The target is a UPF0033 domain-containing protein from Alteromonadales. The site covers part of a helix, neighbouring strands and nearby loops, including the C-terminal tail.

Target sequence: MVFIDLTAFRCPVPLVQVKLALKKLPADETLEVALLDNGSRRDVPAFLEKQGYGVECTQDDNTCLKLLISHVSHTL

Starting nanobody (VHH): EVKLVESGGGLVQPGGSLRLSCAASGFIVSKGKVGWYRQTPGKQRDLVADITFSGGINYGDSVKGRFTISRDNTKNTVYLQMNSLKPEDTAVYYCARYRFGKSKSYDYWGQGTQVTVSS

Computed backbone of the complex, before any changes:
Amino acid sequence: MVFIDLTAFRCPVPLVQVKLALKKLPADETLEVALLDNGSRRDVPAFLEKQGYGVECTQDDNTCLKLLISHVSHTL
Amino acid sequence: EVKLVESGGGLVQPGGSLRLSCAASGFIVSKGKVGWYRQTPGKQRDLVADITFSGGINYGDSVKGRFTISRDNTKNTVYLQMNSLKPEDTAVYYCARYRFGKSKSYDYWGQGTQVTVSS
Repeated sequence: MVFIDLTAFRCPVPLVQVKLALKKLPADETLEVALLDNGSRRDVPAFLEKQGYGVECTQDDNTCLKLLISHVSHTL
Repeated sequence: EVKLVESGGGLVQPGGSLRLSCAASGFIVSKGKVGWYRQTPGKQRDLVADITFSGGINYGDSVKGRFTISRDNTKNTVYLQMNSLKPEDTAVYYCARYRFGKSKSYDYWGQGTQVTVSS
């Protein structure tokens, strides 16, 4: 698993950094990302799901939103 | 322990409505993907509807426009509102949690609730 802390950044930096990390991520690995900026907390998971990535939340409080992001097969 | 409990099934006439509930414990429904599937005898389970972390919704082609999935985070419950029911909707309806990551599968299913649409 690869972790990236993006809590110091505001839109659009977190989304750009997540896209770059996913390009390097092996298909069998997962990326965990921490977000703080409210725009990024809303827009990053929404964009990733629209692009076909799987998104699960592992933490959601006033300190951060942590997401687990993975490549998804197109089967059930 | 993860549990999913479906309720709200029953017998209803064609054109009628039912609301199914999936009460979850041991995990938070809004943190991932949860969905409804249905199965008729001799057939595989078919997607009815699912809802994702960000609130994205997908419907099976045969139910689009008639069914609505939703969730209530205060009750940790996922709903399926079924309107304009047809005999073809008769099936056992299951609630399931999808896990991403390595497994990429539905890892928990409820017991199912029977929906019967008949005159």

All structures and outcomes here come from computation, not measurement. Numbering is sequential along each chain rather than by an antibody scheme.

In the starting model, the binder's CDR2 residues Thr52, Phe53 and Ser54 gather around Glu49 on the target's helix. CDR1 pairs its backbone with target Cys57, and CDR3 lies over the strands near target Glu56.

The first candidate, S54H in CDR2, is expected to be a much weaker binder than the start. Ser54 rests against target Pro45 and Ala46 and hydrogen bonds to Glu49 through both backbone and hydroxyl. Histidine yields no reliable pose, so it is only an inference that the ring cannot replace that hydroxyl.

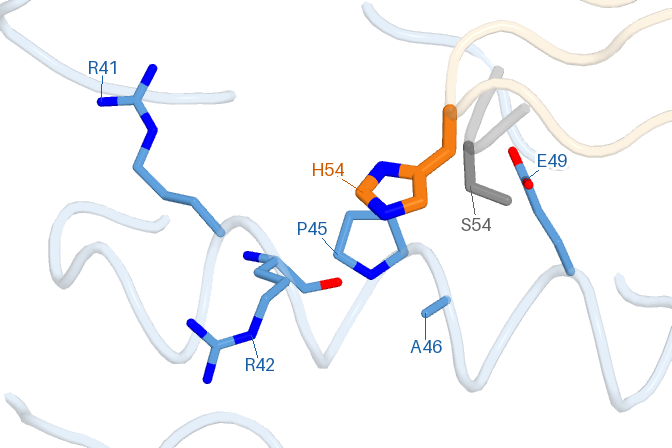
S54H near target Pro45, Ala46 and Glu49, with the old side chain gray, the new one orange and target residues blue. Each close-up shows one of several predicted models, with close polar atoms joined by dashes; the text counts only contacts that most of the models share.

With S54N instead, a much weaker binder is again expected. Asparagine can donate hydrogen bonds, but the complex cannot be placed with confidence. Serine's shorter reach may suit target Glu49 better.

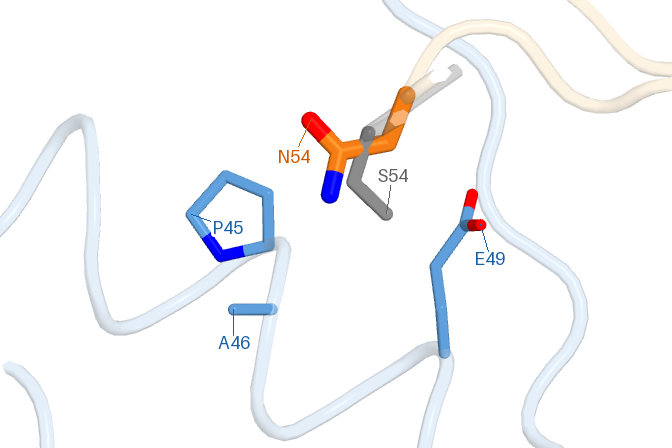
S54N beside target Pro45, Ala46 and Glu49.

F100V, in CDR3, is expected to be a much stronger binder and becomes the best design so far. Both side chains cover target Gly54, Val55 and Glu56, but valine trades Val72 for Leu68 and Ile69 and adds a backbone hydrogen bond to Glu56. The compact, branched residue probably lets the loop settle closer to the strands. Elsewhere, binder Lys104 gains a bond to the backbone of target Asp28, while Phe53 leaves target Val55.

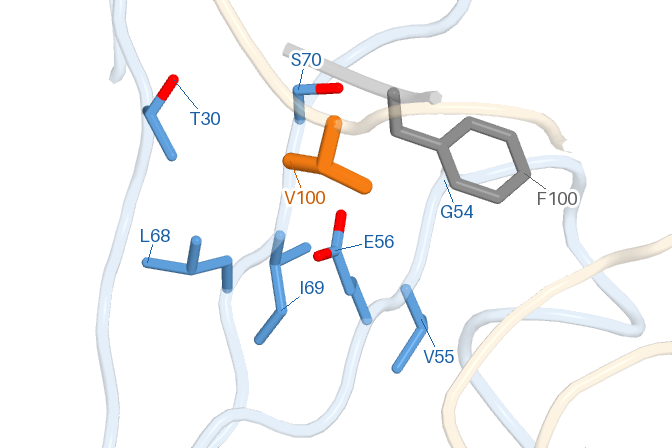
F100V among target Gly54, Val55, Glu56, Leu68 and Ile69.

Adding Y98L in CDR3 leaves expected binding about the same, so it is not kept. Tyrosine only grazes target Glu56 and Val72, and leucine only grazes Gly54 and His74. The salt bridge to Glu56 passes from binder Arg99 to Arg97, and Lys104 loses its bond to target Asp28.

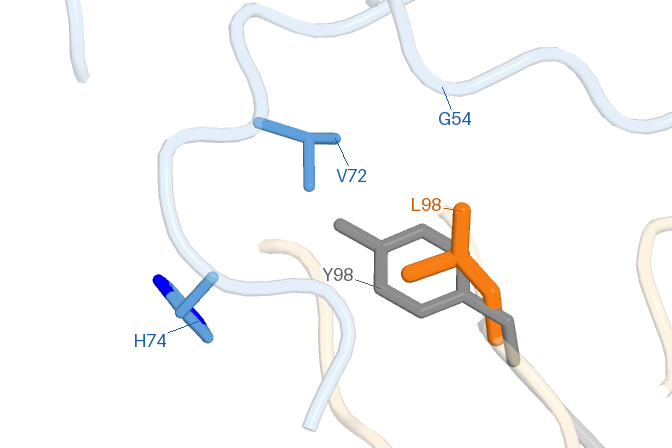
Y98L near target Gly54, Val72 and His74.

K104G, also in CDR3, is expected to bind about as well as the F100V design, which stays in place. Lysine's contacts with target Asp28 and Ser70 give way to a faint touch on Ser73. Binder Val100 picks up Ser70, perhaps offsetting the loss.

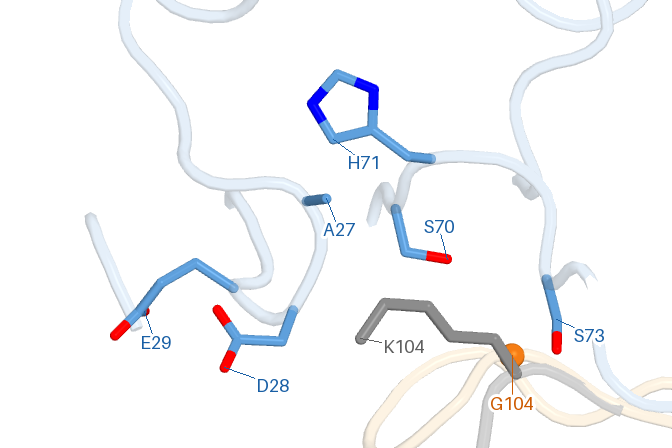
K104G near target Asp28, Ser70 and Ser73.

Together, V100Y and G101S are expected to give a much weaker binder. The nanobody docks differently. Tyr100 leaves valine's patch for target Pro45, Cys57, Leu65 and Leu67, bonding to Glu49 and Asp60. Position 101, formerly brushing target Thr30 and Ser70, now meets Ala46 and Glu49. An aromatic ring at 100 may fit the original patch poorly, but the two mutations cannot be separated.

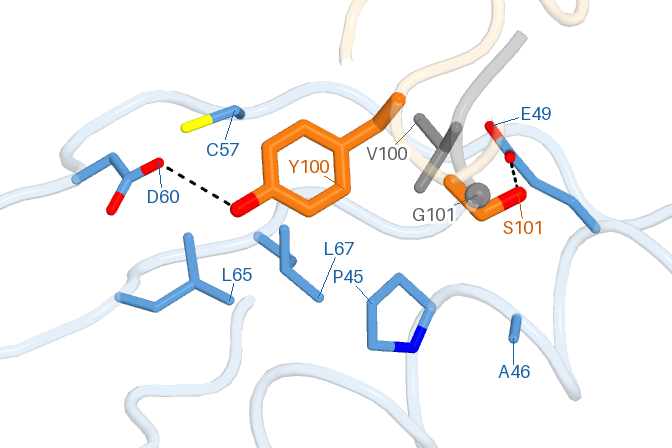
V100Y and G101S near target Pro45, Glu49, Cys57 and Asp60, with the old binder laid onto the new pose.

The next candidate pairs G32R in CDR1 with Y98A and is expected to be a far weaker binder. The original residues make only glancing contact, Gly32 with target Val55 and Tyr98 with Glu56 and Val72. No dependable pose emerges. Arginine may lack room where glycine sat, though either change could be responsible.

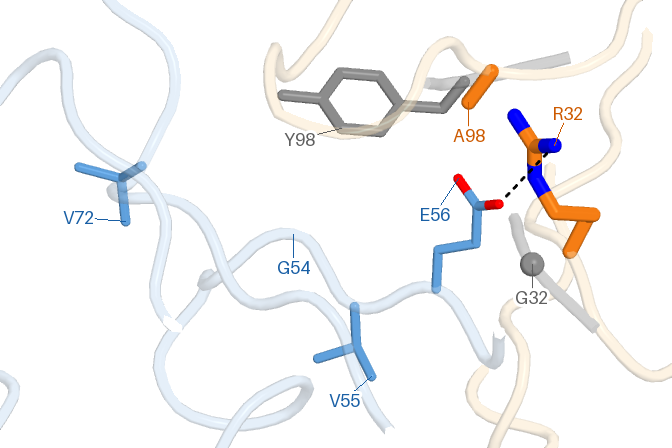
G32R and Y98A near target Gly54, Val55, Glu56 and Val72.

Combining F53L with K104G makes for a weaker expected binder. Phe53 spans target Pro45, Cys57 and Leu67, whereas leucine lies against Val55 and Cys57, keeping the backbone bond to Glu49. The pose shifts, Ser54 leaves target Pro45, and Gly104 has no lasting contact, although binder Arg97 and Tyr98 gain some. Since K104G alone is neutral, losing the ring is the likelier cause.

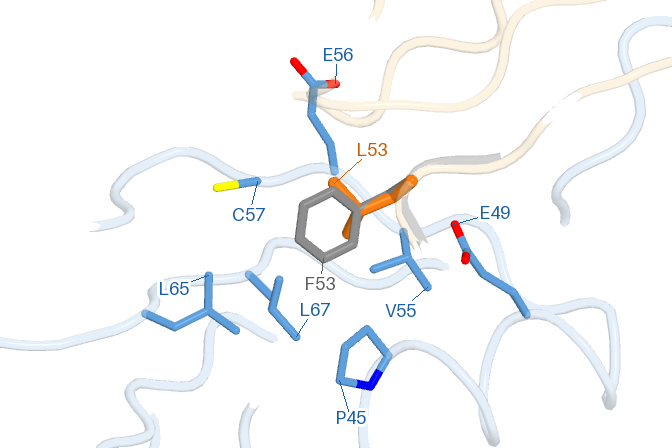
F53L among target Pro45, Val55, Cys57 and Leu67.

Y98L and K104G, applied together, are expected to produce a stronger binder, and both join F100V in the best design so far. Leu98 still only skims the target. Gly104 gives up lysine's contacts with target Asp28 and Ser70, but the backbones of binder Gly101, Lys102 and Gly104 now all hydrogen bond to target Thr30. Arg97 also gains a salt bridge to target Glu56. Neither mutation helps alone, suggesting that the loop needs both to adopt this shape.

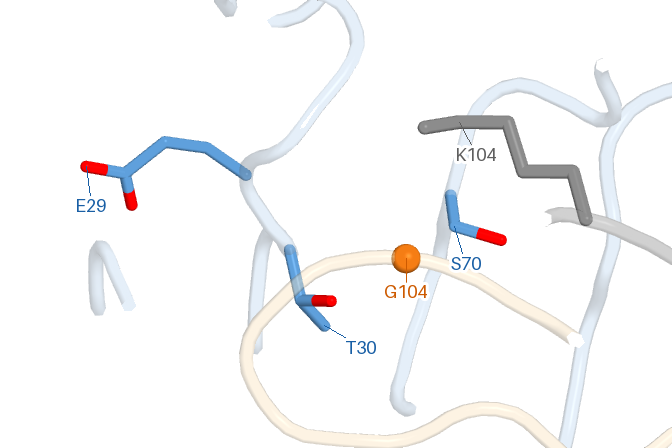
K104G near target Glu29, Thr30 and Ser70, with the old binder laid onto the new pose.

On that background, S105K in CDR3 is expected to be a weaker binder. Serine hydrogen bonds to target Ser70, while lysine finds no stable partner. All three backbone bonds to target Thr30 vanish too, which apparently outweighs some new packing elsewhere in the loop.

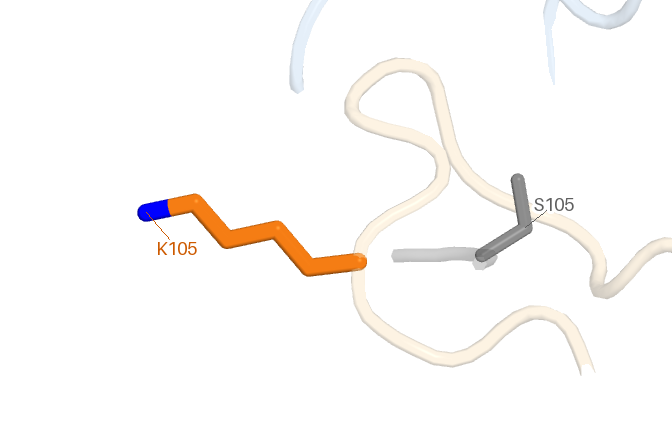
S105K, with the old binder laid onto the new pose and no target residue close enough to draw.

For K31E in CDR1, the expectation is a much weaker binder. The backbone pairing with target Cys57 survives, but lysine's packing against it does not. The pose shifts, bringing Phe53 onto target Leu65 and breaking CDR3's bonds to Thr30. A negative charge may be unwelcome beside a strand carrying Glu56 and Asp60.

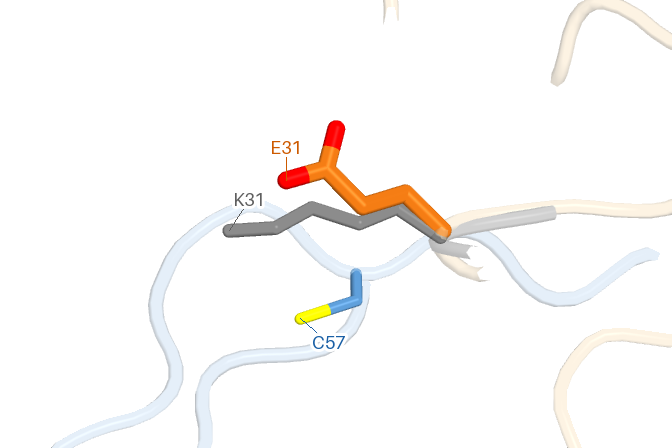
K31E beside target Cys57.

A candidate carrying T52G and L98R is expected to be a much weaker binder. Glycine loses threonine's hydrogen bond and packing with target Glu49, and Arg98, like leucine, makes only light contact. Target Glu56 also loses its salt bridge to Arg99 and its bond to Val100. Both glutamates are thus less well held, and neither mutation can take sole blame.

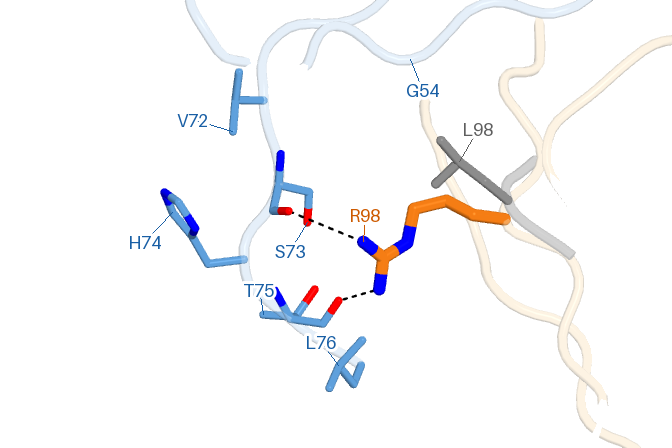
L98R near target Ser73, His74, Thr75 and Leu76.

R97I, at the base of CDR3, is expected to be a stronger binder and is carried forward. It removes a salt bridge to target Glu56, and isoleucine makes no persistent contact itself. Binder Phe27 and Arg99 now pack against Glu56, while Ser105 loses its bond to target Ser70. Possibly a second arginine there is redundant, but the contacts do not fully explain the gain.

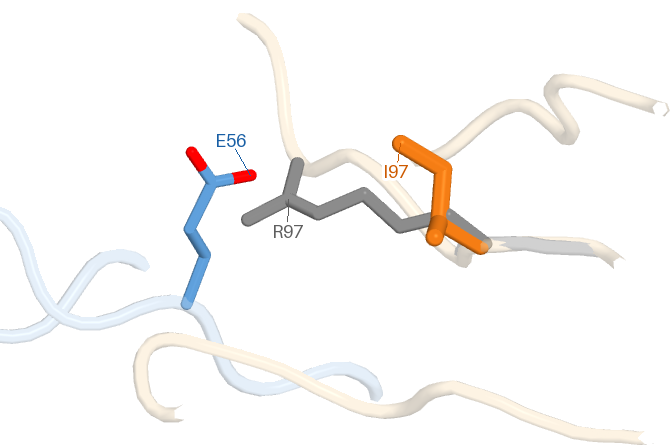
R97I beside target Glu56.

Mutating CDR2 with F53L and S54I is expected to yield a weaker binder. Leu53 again trades target Pro45 and Leu67 for Val55. Ile54 keeps the helix packing and backbone bond but has no hydroxyl for target Glu49. Either loss could matter. Isoleucine does fit in this model, so bulk alone is unlikely to explain the earlier results at 54.

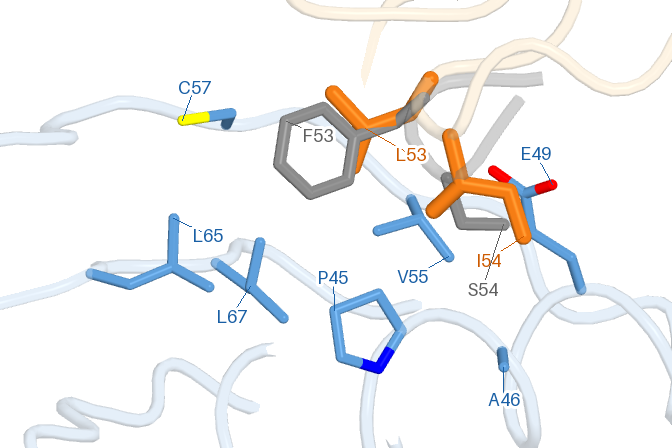
F53L and S54I near target Pro45, Ala46, Glu49, Val55 and Cys57.

I97Y is expected to be a comparable binder, so isoleucine stays. Tyrosine adds a hydrogen bond to target Glu56 where isoleucine had none, but binder Phe27 loses its packing there, plausibly an even trade.

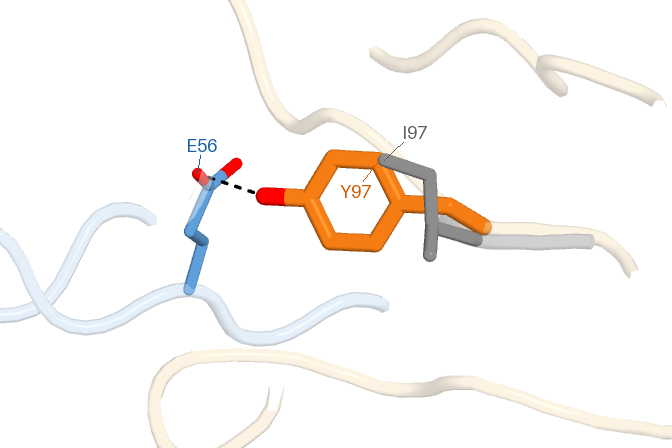
I97Y beside target Glu56.

With T52N in CDR2, the design is expected to be a much weaker binder. Asparagine still touches target Glu49 but lacks threonine's hydrogen bond. Phe53 also loses its backbone bond to Glu49, and Ser54 leaves target Ala46, suggesting that threonine positions the whole turn.

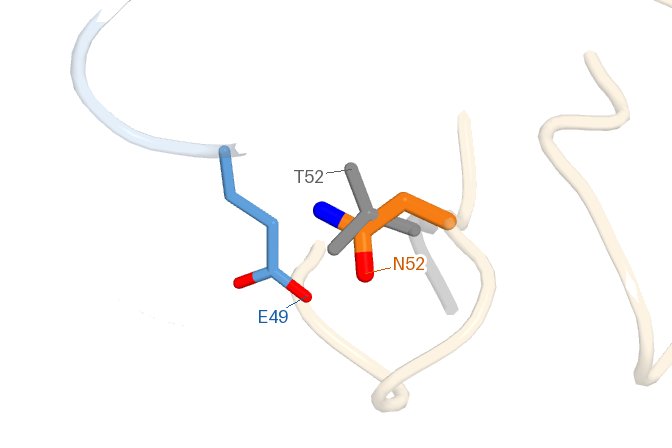
T52N beside target Glu49.

The best design overall carries R97I, Y98L, F100V and K104G. It is expected to be a much stronger binder than the start, and its interface is predicted with confidence.

Final sequence: EVKLVESGGGLVQPGGSLRLSCAASGFIVSKGKVGWYRQTPGKQRDLVADITFSGGINYGDSVKGRFTISRDNTKNTVYLQMNSLKPEDTAVYYCAILRVGKSGSYDYWGQGTQVTVSS

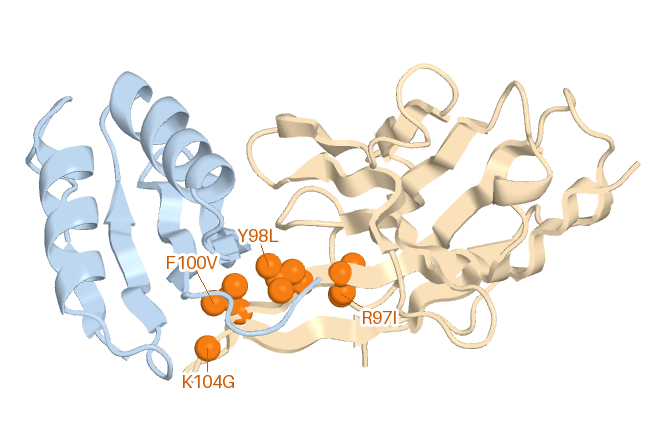
The final complex, with the target pale blue, the binder pale orange and side chains that differ from the start as orange spheres.

Against this target, the predictions favor small hydroxyl side chains at binder positions 52 and 54 to hold target Glu49, with Phe53 between them spanning helix and strands. They favor Lys31 against target Cys57, a compact valine at 100 on the strands, and Arg99 paired with target Glu56. Leu98 together with Gly104 appears to let the CDR3 backbone reach target Thr30, and position 97 does well uncharged. Binder Tyr37, Asp107 and Trp109 contact the target's tail at Leu76, though no candidate tests them.

The predictions argue against replacing either CDR2 hydroxyl, or placing glutamate at 31, an aromatic ring at 100 or lysine at 105. Leucine at 53 and arginine at 32 or 98 also look unfavorable, although each appears only alongside another mutation.